# Fitting a nanobody to a Blautia peptidoglycan binding-like domain

This site asks a binder to cover greasy side chains while satisfying the polar and charged groups among them. Its helices set leucines, an isoleucine and a tryptophan alongside hydroxyls and a glutamate, and its loops add lysines and more hydrophobic surface. The target is a peptidoglycan binding-like domain-containing protein from Blautia, possibly just one domain of it, and the binder is a 123-residue nanobody. All structures and binding effects described here are computed, and none has been measured.

Target sequence: MKSGDKNTSVLLLQEILRARGFKGKNGKALKLTWTADANTIYALKTYQESRKEVLAVDGVCGPATWKDLIAI

Starting nanobody: QVQLQESGGGLVQAGGSLRLSCAASGQTSSIDYMGWFRQAPGKEREFVALIRLSDGITYYADSVQGRFTISRDNAETTVYLQMNSLKPEDTAVYYCAALVLDYSSEYGLFDYWGQGTQVTVSS

Co-folded model of the target and the binder:
Amino acid sequence: MKSGDKNTSVLLLQEILRARGFKGKNGKALKLTWTADANTIYALKTYQESRKEVLAVDGVCGPATWKDLIAI
Amino acid sequence: QVQLQESGGGLVQAGGSLRLSCAASGQTSSIDYMGWFRQAPGKEREFVALIRLSDGITYYADSVQGRFTISRDNAETTVYLQMNSLKPEDTAVYYCAALVLDYSSEYGLFDYWGQGTQVTVSS
């Protein structure tokens, strides 16, 4: 997943990040837009930063980030 | 594999109600989420509603919040979309989707789609 993507994978990411309390750049809970908008990318990077010992902080949700999301 | 079949579409007057159904078959025990999407002519497909099957939590697009309700039948893998206070803007082909989580993949899931059912809201 990368910025601007619009698909069910983005929707899933938004649901998980929202459920875990990661917020958008606007300081509000993520909306399920299924578009990798700026708020979604910000929330993803915030999650990756909290996991920086094991994740790259790159705003890209690939297999490593997916596996980490289910381990927590 | 999962197969999805939508039903319940049709013509309805503005302010009216309609209930869509989506029946899943095949490897239905693997489905983690089900949802509804729609596409009006000349527009991109958009998210409408999502339900997580493990606990029944639901999510809605802002444009339908308070008017549409997604629900499920626990005995069978079937989801419903109750659409109330319908507007001409709700006219679209409505698609059912099933999401199967696969965190080992680049996308985190596989999705399966129905063929769609037409909803037409006349003024």
């Amino acid at each position: 997943m990368k910025s601007g993507d619009k698909n069910t994978s983005v929707l899933l990411l938004q649901e998980i990040l929202r459920a875990r309390g990661f917020k958008g750049k606007n300081g509000k809970a993520l909306k399920l837009t299924w578009t990798a908008d700026a708020n979604t990318i910000y929330a993803l990077k915030t999650y990756q930063e909290s996991r920086k010992e094991v994740l790259a902080v790159d705003g890209v949700c690939g297999p490593a980030t997916w596996k980490d999301l289910i381990a927590i | 594999q999962v197969q999805l079949q939508e039903s319940g579409g049709g013509l309805v007057q503005a302010g009216g109600s309609l209930r869509l159904s989506c029946a899943a078959s095949g490897q239905t025990s693997s489905i983690d989420y089900m949802g509804w999407f729609r596409q009006a002519p000349g527009k991109e497909r958009e998210f409408v509603a999502l339900i997580r099957l493990s606990d029944g939590i639901t999510y809605y697009a802002d444009s339908v919040q308070g008017r549409f309700t997604i629900s499920r039948d626990n005995a069978e893998t079937t989801v419903y979309l109750q659409m109330n206070s319908l507007k001409p803007e709700d006219t679209a082909v409505y698609y059912c989707a099933a999401l199967v989580l696969d965190y080992s993949s680049e996308y985190g899931l596989f999705d399966y789609w129905g063929q769609g059912t037409q909803v037409t809201v006349s003024s």

Numbering is sequential along each chain and follows no antibody scheme. At the start, the nanobody's framework lies against target Leu11, Leu32 and Trp34. CDR1 and CDR2 meet target Glu15, while CDR3 reaches from Thr8, Ser9 and Leu12 across to Trp66 and Ile70. Each design makes one substitution in the baseline, the best design up to that point.

## 1. Y103H in CDR3

Y103H is predicted to weaken binding greatly. In the baseline, binder Tyr103 rests against target Trp66 and Ile70. Histidine is smaller and more polar, which may suit that hydrophobic patch poorly, but the variant has no reliable pose in which to check this.

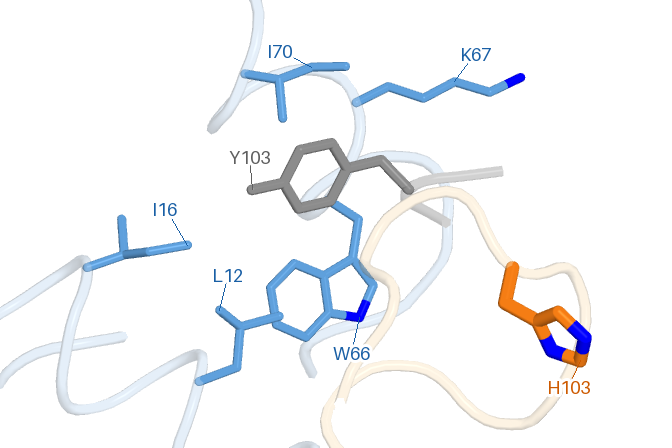
Y103H overlaid on the baseline pose near target Trp66, Lys67 and Ile70, with the old side chain gray, the new one orange and target residues blue. Dashes in these pictures mark polar contacts in a single prediction; the text counts only contacts that most of the models share.

## 2. R52Q in CDR2

With R52Q, the nanobody is less likely to bind, by the model. Binder Arg52 forms a salt bridge with target Glu15, whereas neutral Gln52 finds no lasting contact. Binder Tyr33 also stops packing against Glu15, so thinner support for that carboxylate probably explains the loss.

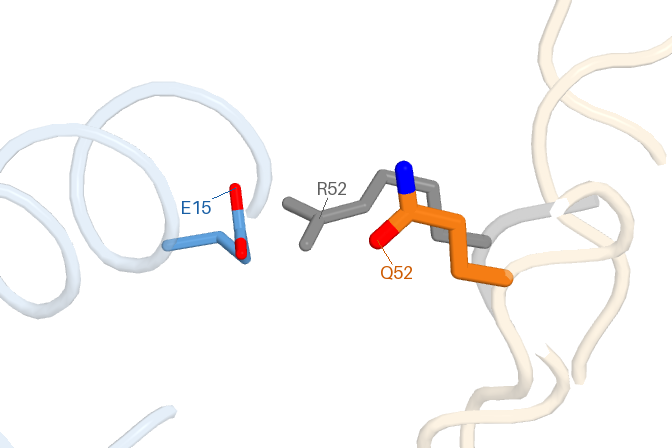
R52Q beside target Glu15.

## 3. G108V in CDR3

G108V is far inferior by the score. Binder Gly108 only grazes target Leu12 and Trp66, and the valine variant cannot be placed with confidence. The glycine may leave no room for a side chain, or allow a backbone shape that valine resists.

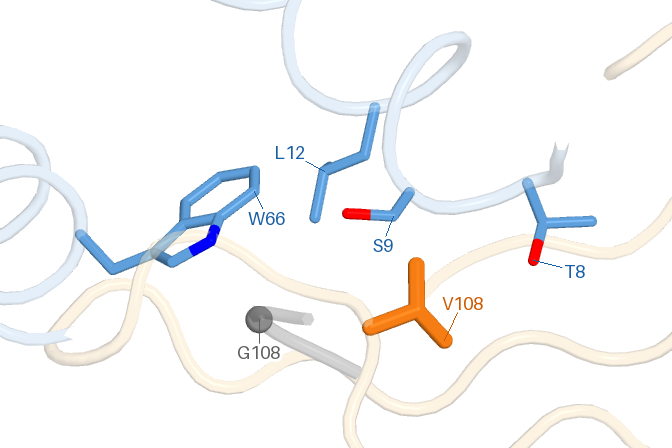
G108V overlaid on the baseline pose near target Thr8, Ser9, Leu12 and Trp66.

## 4. L99F in CDR3

The model rates L99F less likely to bind. Binder Leu99 sits against target Thr8, and with phenylalanine the pose becomes uncertain. Both residues are hydrophobic, so the larger, flatter ring may simply be the wrong shape.

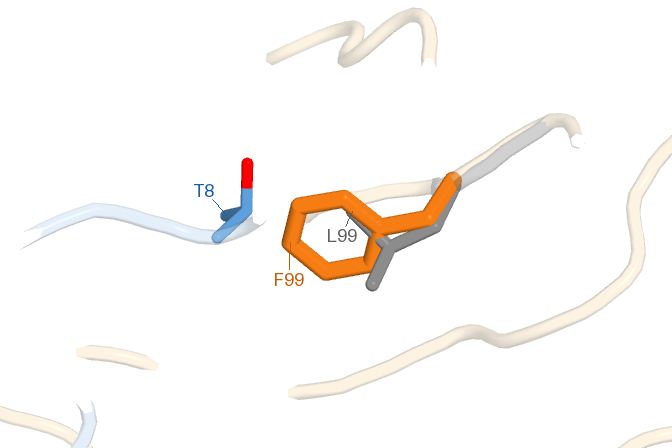
L99F overlaid on the baseline pose beside target Thr8.

## 5. Y59L in CDR2

Y59L is predicted to weaken binding sharply. Binder Tyr59 hydrogen-bonds to target Glu15 and packs against both it and Leu32. No dependable pose emerges for leucine, which lacks the tyrosine's reach and has no hydroxyl to offer the carboxylate.

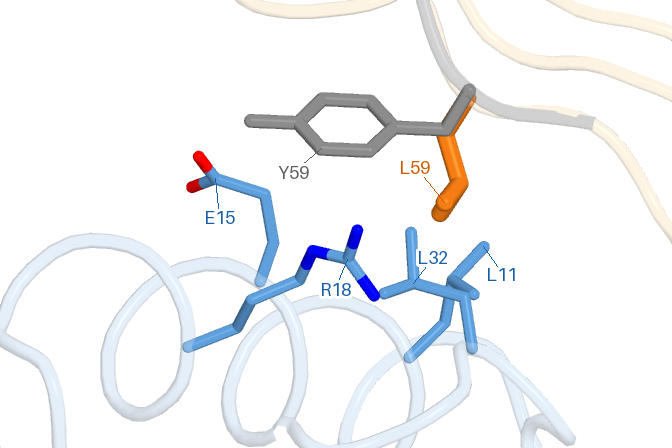
Y59L overlaid on the baseline pose near target Leu11, Glu15, Arg18 and Leu32.

## 6. L109F in CDR3

L109F makes the design much less likely to bind, by the model. Binder Leu109 nestles against target Thr8, Ser9 and Leu12, while the phenylalanine variant settles into no clear pose. A rigid ring may crowd a space that leucine already fills.

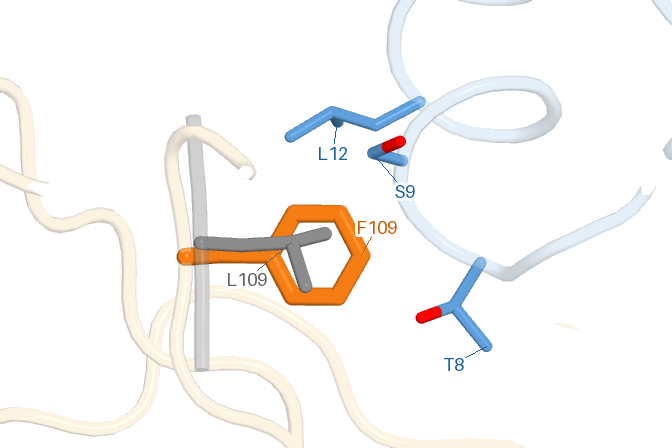
L109F with target Thr8, Ser9 and Leu12.

## 7. S104Y in CDR3

S104Y is predicted to strengthen binding, and it becomes the baseline. Binder Ser104 only brushes target Pro63 and Lys67, and Tyr104 has no persistent contact of its own. Its neighbors change instead: binder Leu101 gains packing on target Ile70, and binder Tyr103 trades Trp66 for Lys67. The benefit may therefore come from how the loop sits.

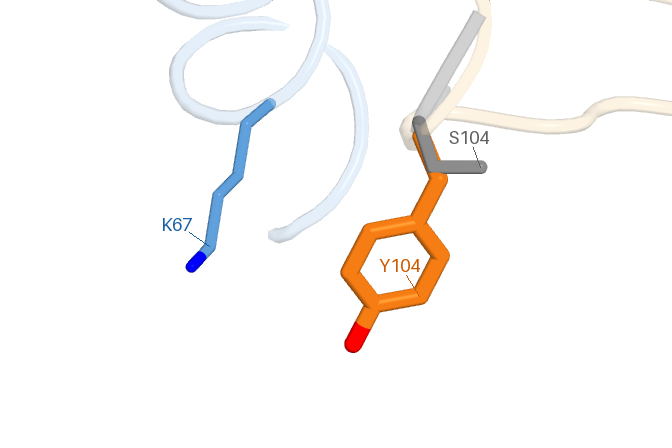
S104Y beside target Lys67.

## 8. G108R in CDR3

By the score, G108R is far inferior to the new baseline. Binder Gly108 lies lightly against target Leu12, Trp66 and Ile70, but arginine holds no contact and the pose moves. The backbone hydrogen bonds from binder Glu106 to target Trp66 and binder Tyr107 to target Ser9 disappear, as does binder Tyr103's packing on Lys67. As with valine, adding a side chain seems to disrupt a close approach.

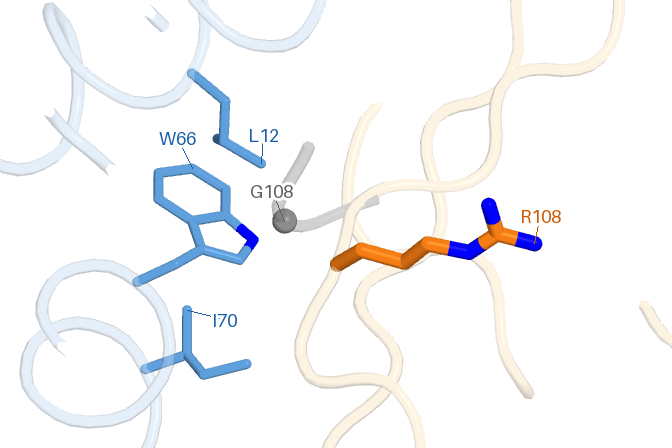
G108R with target Leu12, Trp66 and Ile70.

## 9. Y103P in CDR3

Y103P is superior by the score and joins S104Y in the baseline. Binder Tyr103 packs against target Lys67 and Ile70, while Pro103 keeps only Ile70, so extra contact does not explain the gain. Proline may steady the loop while still presenting a nonpolar surface, neither of which histidine would do as well.

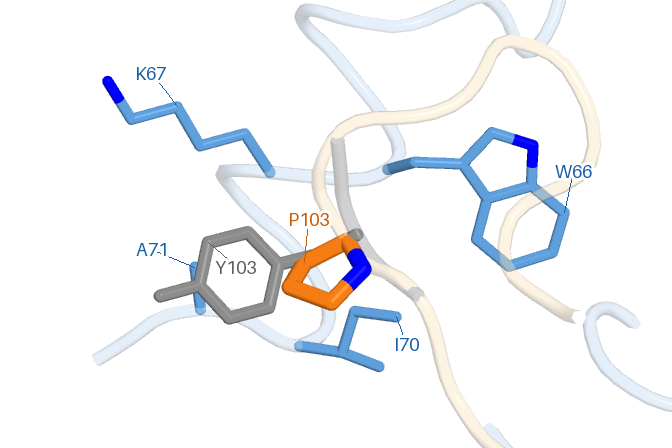
Y103P with target Trp66, Lys67, Ile70 and Ala71.

## 10. D102E in CDR3

A large weakening of binding is predicted for D102E. Binder Asp102 scarcely reaches target Ile70, Glu102 has no stable contact, and binder Glu106 loses its packing on target Pro63. These small changes do not account for so large an effect. With the charge unchanged, the shorter side chain may matter to the loop's own structure.

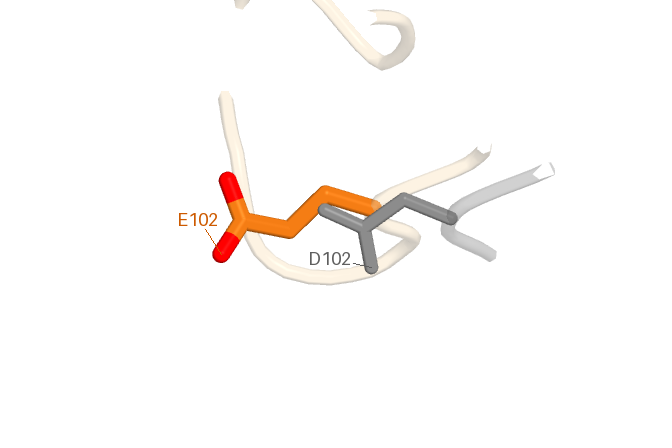
D102E, with no target residue close enough to be drawn.

## 11. D111K in CDR3

D111K leaves the nanobody far less likely to bind, by the model. Binder Asp111 packs against target Thr8 and hydrogen-bonds to it, and the lysine variant has no trustworthy pose. Replacing a short acceptor with a long, positive donor probably breaks that pairing.

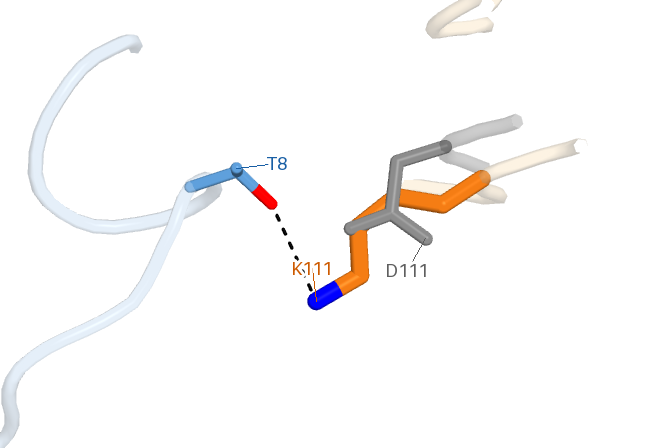
D111K beside target Thr8.

## 12. R52N in CDR2

R52N is about level by the score, and the baseline keeps its arginine. Binder Asn52 replaces the salt bridge to target Glu15 with a hydrogen bond, while binder Glu106 loses contact with target Pro63. Since glutamine misses Glu15 and fares worse, a well-placed donor appears to matter more here than charge.

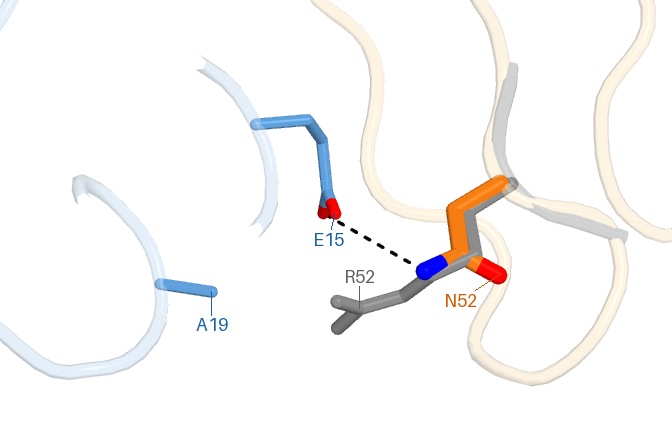
R52N with target Glu15 and Ala19.

## 13. L109Q in CDR3

L109Q is predicted to weaken binding greatly. Binder Gln109 keeps the leucine's packing on target Thr8 and Leu12 and adds a hydrogen bond to Thr8, but loses Ser9. Binder Phe37 also gains contact with target Thr8, and binder Leu99 with Leu12. The cost of burying a polar amide may outweigh these additions.

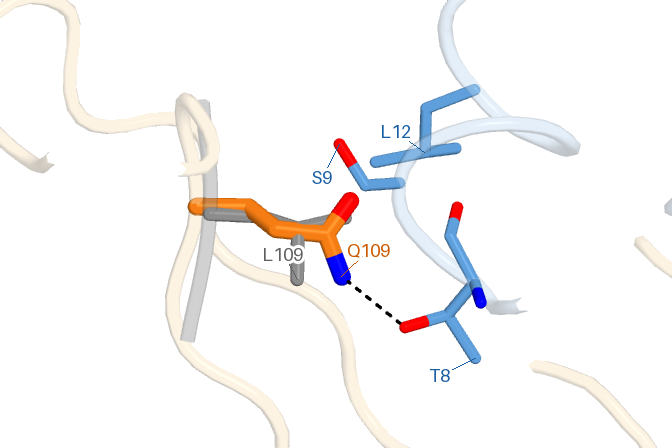
L109Q with target Thr8, Ser9 and Leu12.

## 14. Y104H in CDR3

The score places Y104H far below the baseline. Binder His104 packs against target Lys67, which Tyr104 only skims, but binder Tyr59 loses target Arg18 and binder Glu106 loses target Pro63. Together with the serine result, this suggests that tyrosine helps indirectly, though the contacts leave the mechanism unclear.

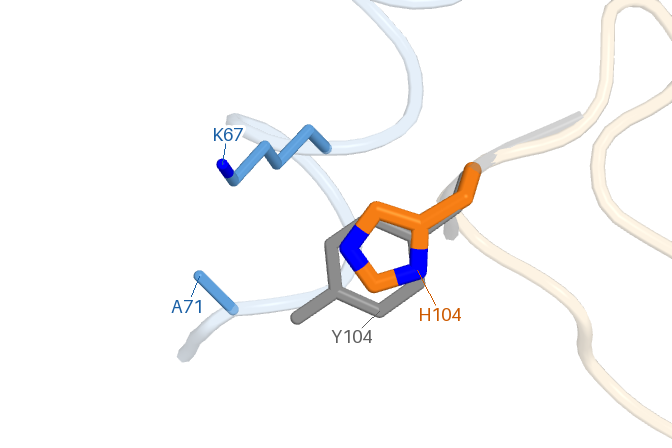
Y104H with target Lys67 and Ala71.

## 15. Y59N in CDR2

Y59N is inferior by the score. Binder Asn59 retains target Leu32 but gives up the tyrosine's hydrogen bond to Glu15 and its packing on Glu15 and Arg18. Asparagine is polar and leucine hydrophobic, yet both fall behind, suggesting that this position needs the long ring and its hydroxyl together.

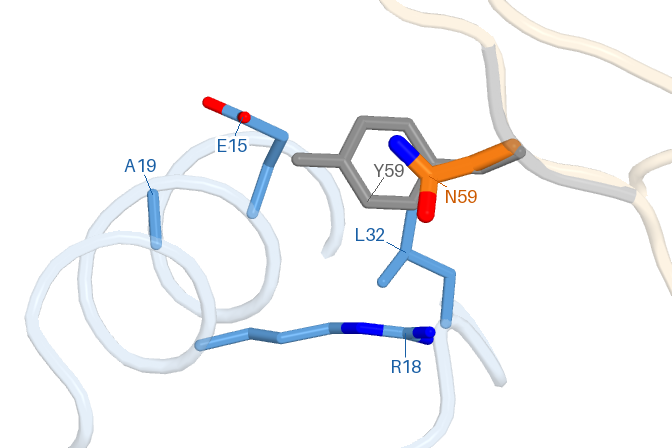
Y59N with target Glu15, Arg18, Ala19 and Leu32.

## 16. G108R in CDR3, with Pro103 present

On this baseline, G108R is again predicted to weaken binding severely. The light contacts of binder Gly108 with target Leu12, Trp66 and Ile70 give way to a complex with no reliable pose. Proline at 103 does not appear to make room for arginine.

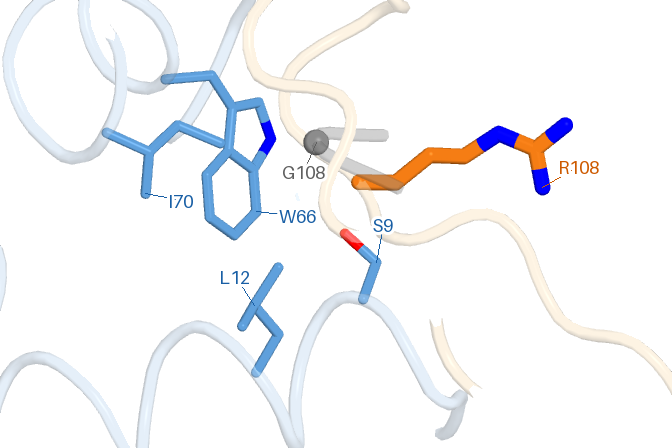
G108R overlaid on the baseline pose near target Ser9, Leu12, Trp66 and Ile70.

## The resulting design

The best design carries S104Y and Y103P. By the model, it is far more likely to bind than the starting nanobody, and its interface is predicted with confidence.

Final sequence: QVQLQESGGGLVQAGGSLRLSCAASGQTSSIDYMGWFRQAPGKEREFVALIRLSDGITYYADSVQGRFTISRDNAETTVYLQMNSLKPEDTAVYYCAALVLDPYSEYGLFDYWGQGTQVTVSS

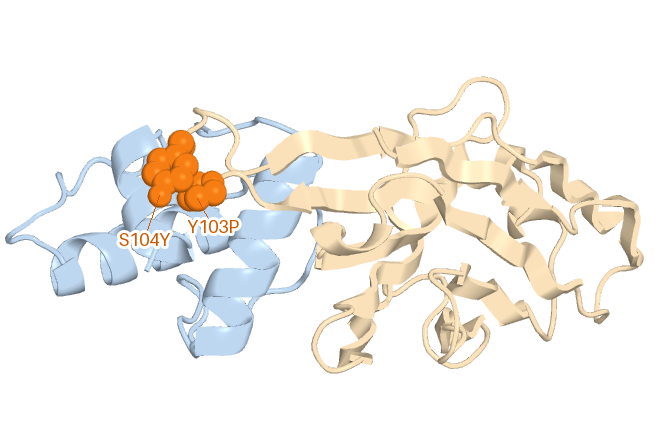
The whole final complex, with the target pale blue, the binder pale orange and the side chains that differ from the start as orange spheres.

## What this target wants

Around target Thr8, Ser9 and Leu12, the predictions favor a close fit from binder Leu99, Leu109 and Asp111: aliphatic packing beside a short hydrogen-bond acceptor. Avoid phenylalanine at either leucine, glutamine at 109 and lysine at 111. Keep binder Gly108, next to the backbone hydrogen bonds that reach target Ser9 and Trp66.

At target Glu15, they favor donors with the right geometry. Binder Tyr59 serves best among the residues tried there, and position 52 accepts arginine or asparagine but does worse with glutamine. Binder Tyr33 adds another hydrogen bond. It remains untested, as do the framework contacts, including binder Phe37 and Phe47 on target Leu11 and Trp34 and the salt bridges to target Lys6 and Lys31.

Near target Ile70, the predictions favor nonpolar contact from binder Leu101 and Pro103, with Asp102 and Tyr104 apparently supporting the loop. Avoid glutamate at 102 and histidine at 103 or 104. Both predicted gains arise in this stretch, and in neither does the new side chain add a contact, so loop shape deserves as much attention as direct packing.